Designing a minibinder for a Magnetococcus cupin

The starting design is a 63-residue, three-helix minibinder set against its target, the Cupin 2 conserved barrel domain protein from Magnetococcus.

Target sequence: MVMIQRFEWPNQAAMEQEMRQLGCYPITYHYAPNSYFAPHTHGVDKIVGVVAGCFLLRLQGQRVELGPMQGVRVPALVRHDAEVVGEETVISVDALAVAGDFLG

Starting design: NEEELSPEERERARAYFRMIRRFLRTVREQGVSEEADRAIRELQRAAARDPVLYRIYMEQLGV

Binder helices 1 and 2 cover a patch formed by target Y25, I27, L96 and V98, while helix 3 lies against target Y29 and Y31. The binder's tail ends with V63 in a pocket lined by target Y31, F37, V48, F55 and A82. All structures and outcomes here are computed, with nothing measured in a laboratory. Each candidate modifies the baseline, the best design so far.

1. Problem: What do V27R and E59D do to the starting design? Solution: Computed binding goes down sharply, and the binder has no reliable placement. V27 had rested against target Y25 and V98, and the E59 backbone had hydrogen-bonded to target H42. A long, charged arginine probably suits that hydrophobic patch poorly, though the aspartate may share the blame.

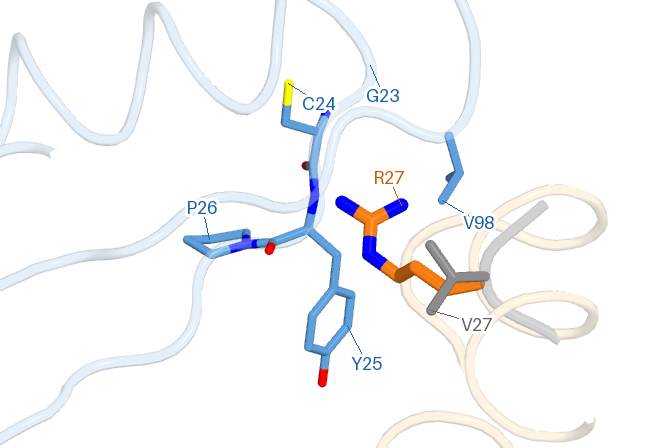
V27R overlaid on the baseline pose near target Y25, P26 and V98, with the old side chain gray, the new one orange and target residues blue. Dashes in these pictures mark polar contacts in a single prediction; the text counts only contacts that most of the models share.

2. Problem: How does the design fare with D37L and Y57E? Solution: The pair is predicted to be very harmful, leaving the binder's position uncertain. Leucine cannot make the hydrogen bond D37 offered target Y25, and glutamate lacks the ring Y57 laid against target Y29. Either loss could matter.

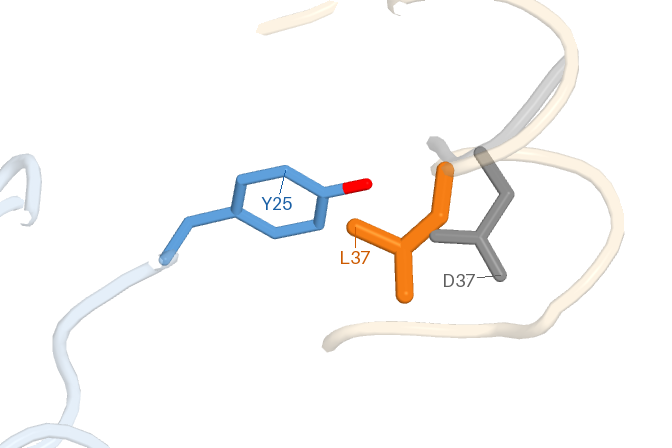
D37L overlaid on the baseline pose beside target Y25.

3. Problem: What happens with two new aromatic rings, I40F and M58F? Solution: Computed binding goes down. Binder F40 keeps the contact with target I27 and adds Y25, while F58 meets target Y29 and Y31 as methionine did. The backbone of binder Q60, however, loses its hydrogen bond to target H42, so the extra bulk may nudge helix 3.

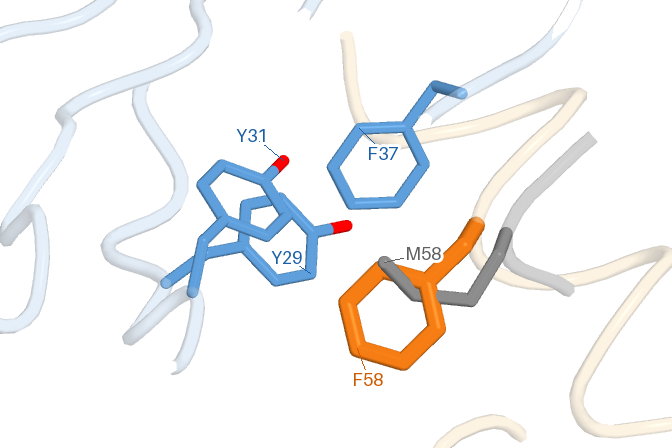
M58F beside target Y29, Y31 and F37.

4. Problem: What is the effect of two lysines, L24K and A36K? Solution: They are predicted to be strongly harmful, and no dependable complex emerges. L24 had only grazed target L96, whereas A36 sat against target Y25. Lysine may be too large and polar for the alanine's place, but its effect is not isolated.

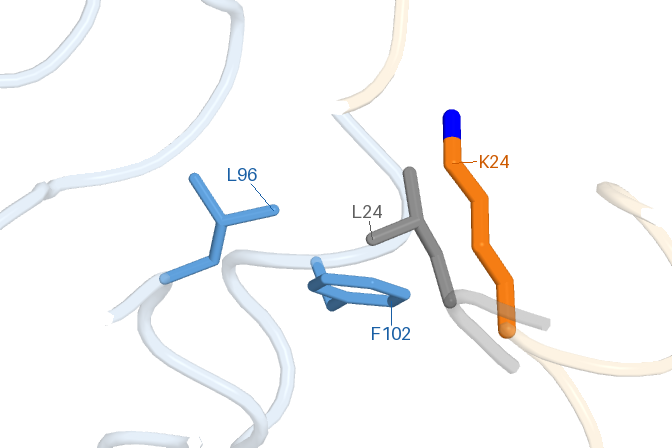
L24K near target L96 and F102.

5. Problem: Where do F23I and Q60F take the design? Solution: Computed binding drops steeply, with no settled pose. The F23 ring had spanned target Y25, I27 and L96, a reach the smaller isoleucine may lack. Q60 had bonded to target H42 through its backbone, which phenylalanine could also do, so suspicion leans toward F23I.

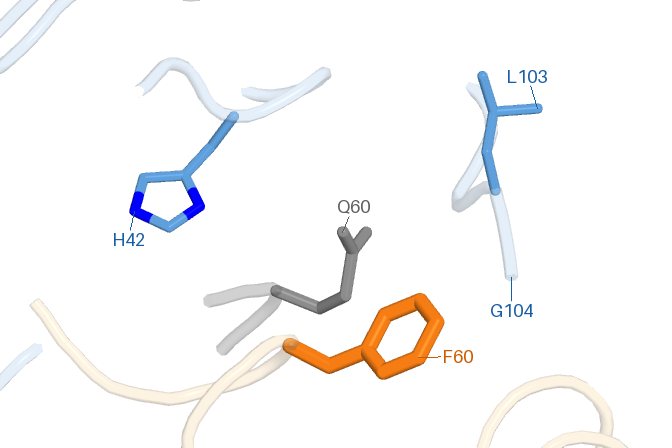
Q60F near target H42, L103 and G104.

6. Problem: What follows from I40L and G62S? Solution: This candidate is predicted to be helpful and becomes the baseline. Binder L40 touches target Y25 as well as I27. S62 keeps glycine's backbone hydrogen bond to target K46, gives up the one to H42, and now lies against Y29 and Y31.

Nearby, the backbone of binder Q60 switches from target H42 to K46, binder L61 trades its bond to K46 for contact with target L96, and binder V63 loses its bond to H42. Fuller packing around the target's tyrosines may explain the gain, though neither change can claim it alone.

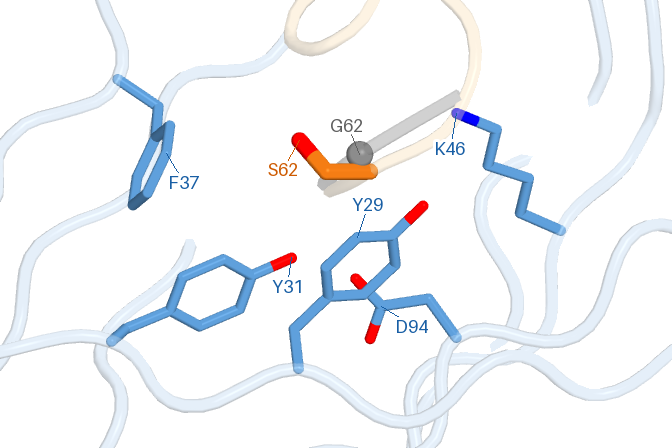
G62S among target Y29, Y31, F37, K46 and D94.

7. Problem: How do the conservative changes L24V and V63I turn out? Solution: They lower computed binding. In this baseline L24 touches target V44 and V98, and the shorter valine reaches only V44. Binder I63 adds target V48 to its pocket contacts but loses a backbone hydrogen bond to target H80. The larger side chain may seat the terminus less well, or the lost helix 1 contact may be responsible.

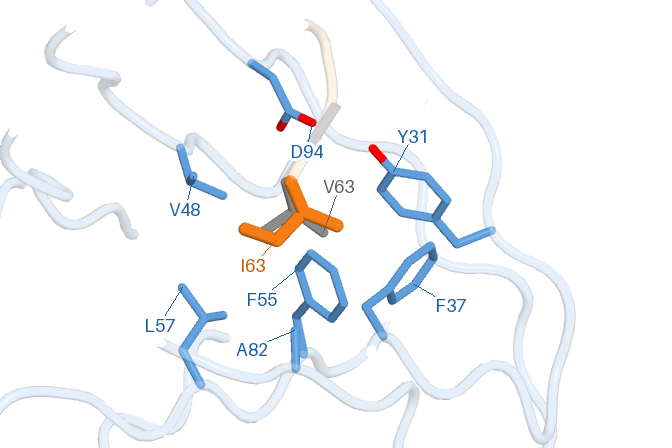
V63I among target Y31, F37, V48, F55, L57, A82 and D94.

8. Problem: What comes of F23H together with Q60G? Solution: The predicted harm is large, and the binder cannot be placed with confidence. Histidine puts a more polar ring where F23 met target Y25 and L96. Glycine retains the backbone through which Q60 bonded to target K46, but its flexibility could fray the end of helix 3.

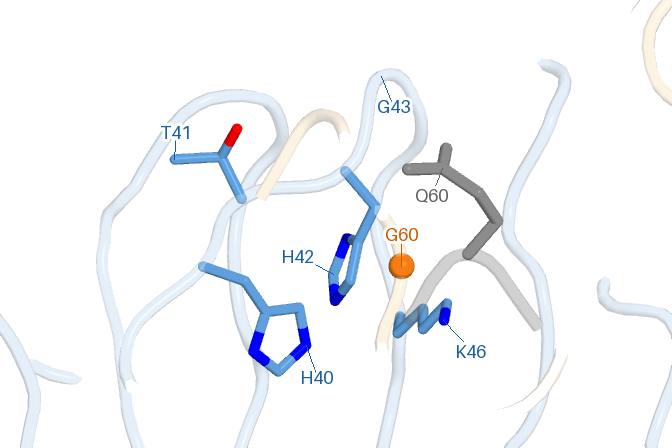
Q60G overlaid on the baseline pose near target H40, H42 and K46.

9. Problem: How does the interface respond to V27M and L61N? Solution: Computed binding goes far down, without a trustworthy pose. Methionine may be too long for the space V27 fills against target Y25 and V98. L61 had touched target L96 and made a backbone hydrogen bond to Y29, and polar asparagine is probably a poor substitute for that hydrophobic contact.

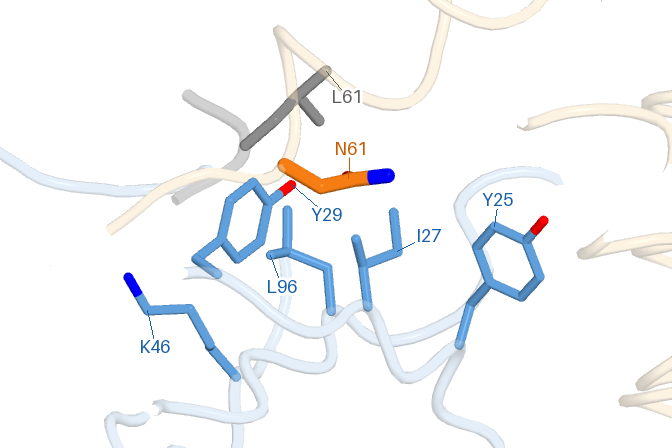
L61N near target Y25, I27, Y29, K46 and L96.

10. Problem: What does Q60F do when paired with F17K? Solution: Computed binding goes up, and both changes join the baseline. Neither F17 nor K17 has a lasting target contact, and F60 keeps the backbone bond to target K46. The differences lie further along the binder: the L61 backbone bonds to target K46, and those of S62 and V63 bond to target H42, although V63 loses contact with target L57.

A better-seated tail is plausible, but the changed residues' own contacts do not explain it. The result also points toward F23I as the trouble in candidate 5.

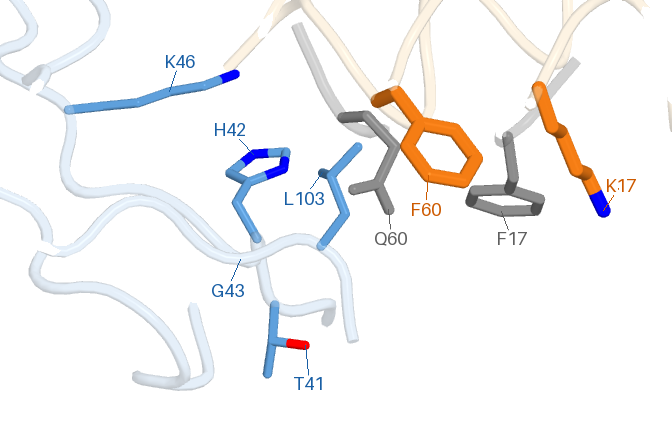
Q60F and F17K, with target T41, H42, G43, K46 and L103.

11. Problem: What about the neighboring changes F23M and L24E? Solution: Together they are predicted to be very harmful. M23 retains phenylalanine's contact with target L96 but loses Y25. L24 had been touching target V44 and L103, while E24 finds no consistent partner. Helix 1 thus appears to lose hydrophobic grip at both positions.

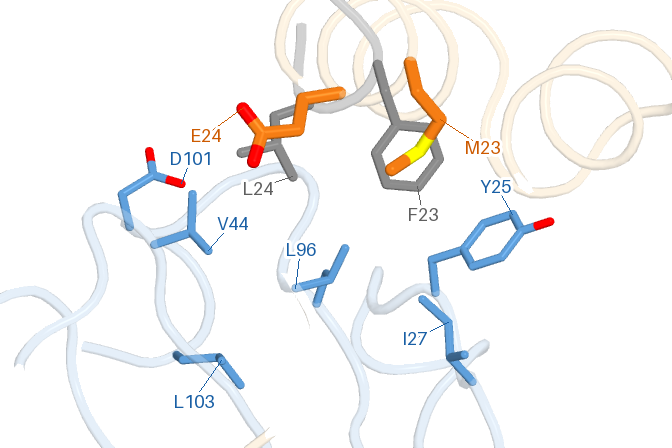
L24E and F23M near target Y25, I27, V44, L96, D101 and L103.

12. Problem: What results from replacing two rings through Y57N and F60M? Solution: The pair is predicted to be harmless but brings no clear gain, so the baseline stays. N57 hydrogen-bonds to target Y29 as tyrosine did, without the ring packing, and M60 loses the backbone bond to target K46.

Elsewhere, binder F23 gains target I27 and binder M58 gains target Y29 and Y31, while binder R28 leaves target V98 and binder L61 loses its bond to Y29. These gains and losses seem to cancel.

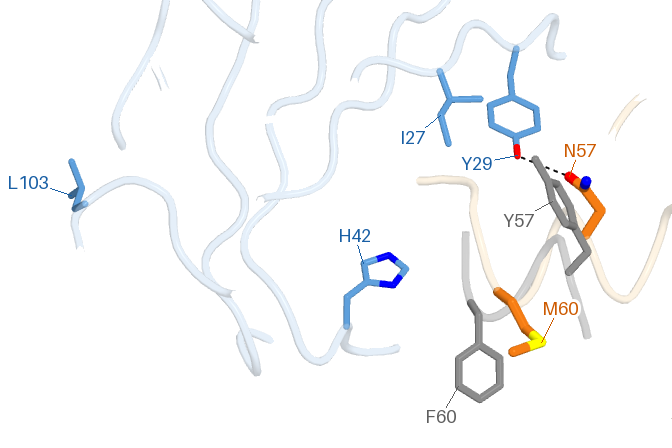
Y57N and F60M near target I27, Y29, H42 and L103.

13. Problem: What if valine and leucine trade places, as V27L and L40V? Solution: Computed binding declines. L27 touches the same target residues as valine did, Y25 and V98, whereas the shorter V40 keeps target Y25 and loses I27. That gap is a likely cost, though crowding at binder position 27 remains possible.

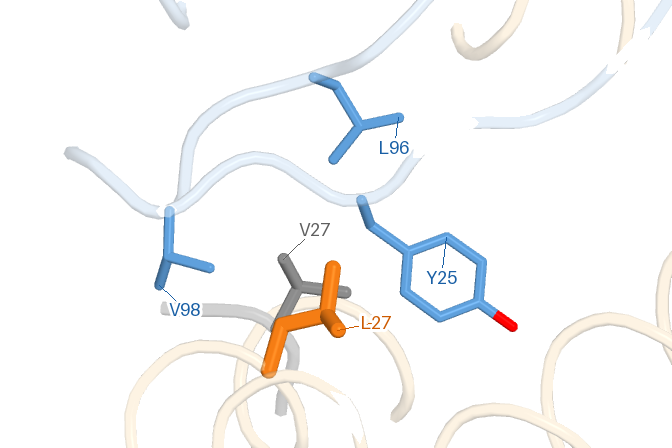
V27L beside target Y25, L96 and V98.

14. Problem: How does L24E fare alongside E59Y? Solution: The combination is predicted to be helpful and is carried forward. E24 gives up leucine's contacts with target V44 and L103, instead resting on target F102 and hydrogen-bonding to its backbone. It also sits near the like charge of target D101, which a new salt bridge from binder R21 to D101 may offset.

Binder K17 and I20 now meet target L103, although binder R28 loses target V98 and binder L61 loses its bond to target K46. Y59, like the glutamate before it, only brushes target H40 and H42. The contacts suggest a gain along the target's C-terminal loop, without proving that L24E alone supplies it. They also make F23M the likelier burden in candidate 11.

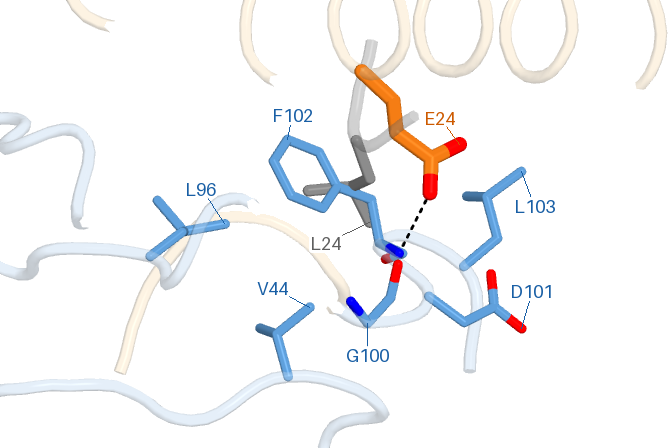
L24E near target V44, L96, G100, D101, F102 and L103.

15. Problem: What do K17R and V32M bring? Solution: Computed binding falls a long way, and the binder shifts on the target. R17 loses lysine's contact with target L103, and M32 meets target V98 instead of valine's partners, R20 and Y25. Binder E24 picks up target G43 and V44, while binder I20 and R21 leave L103 and the salt bridge to target D101 breaks. Either larger side chain could have displaced helix 1.

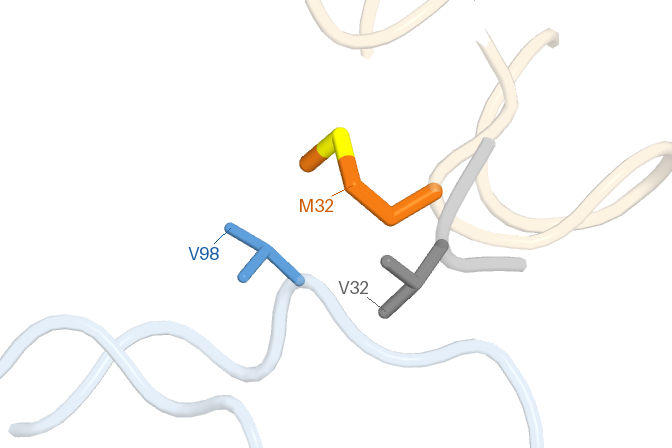
V32M near target V98, with the old binder overlaid on the new pose.

16. Problem: What is the outcome of R28N with V63L? Solution: These changes are predicted to be severely harmful, with no convincing bound arrangement. Asparagine may be too short to repeat the hydrogen bond from R28 to the backbone of target G100. V63 had nestled against target Y31, F37, F55 and A82, its backbone bonding to Y31, H40, H42 and D94, and a longer leucine could upset that fit.

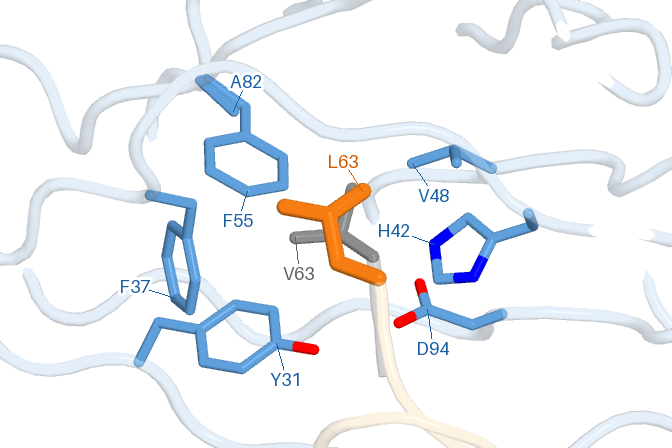
V63L among target Y31, F37, H42, V48, F55, A82 and D94.

The best design overall is candidate 14, which carries F17K, L24E, I40L, E59Y, Q60F and G62S. Its computed binding is far above that of the start, and its interface is predicted with confidence.

Final design: NEEELSPEERERARAYKRMIRRFERTVREQGVSEEADRALRELQRAAARDPVLYRIYMYFLSV

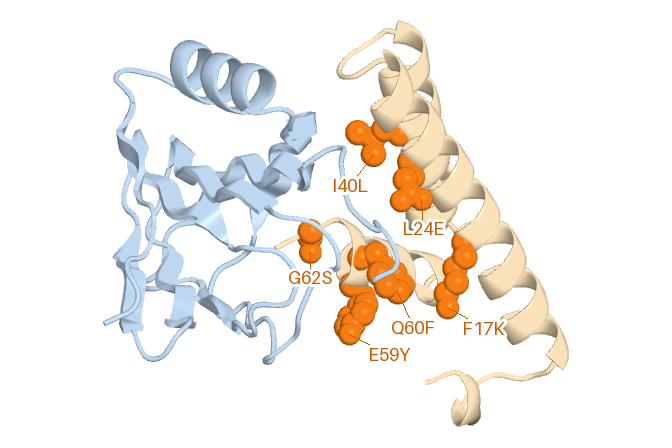
The final complex, with the target pale blue, the binder pale orange and side chains that differ from the start as orange spheres.

The predictions favor a binder that holds three parts of this target. Around target Y25, they favor aromatic F23, compact V27, V32 and A36, leucine at position 40 and a hydrogen bond from D37. In the pocket, they favor a terminal V63 preceded by a small S62, with the tail's backbone available to target Y29, Y31, H40, H42, K46 and D94. Along target G100 to L103, they favor packing from binder K17, I20 and F60, a salt bridge from R21, and hydrogen bonds from E24 and R28.

The rings at binder positions 57 and 60 appear replaceable, at least together in the one setting tried. The predictions argue against replacing F23, lengthening V27, V32 or V63, shortening L40, or putting charge at positions 27 and 36. Because the changes came in pairs, each of these single-position preferences remains an inference.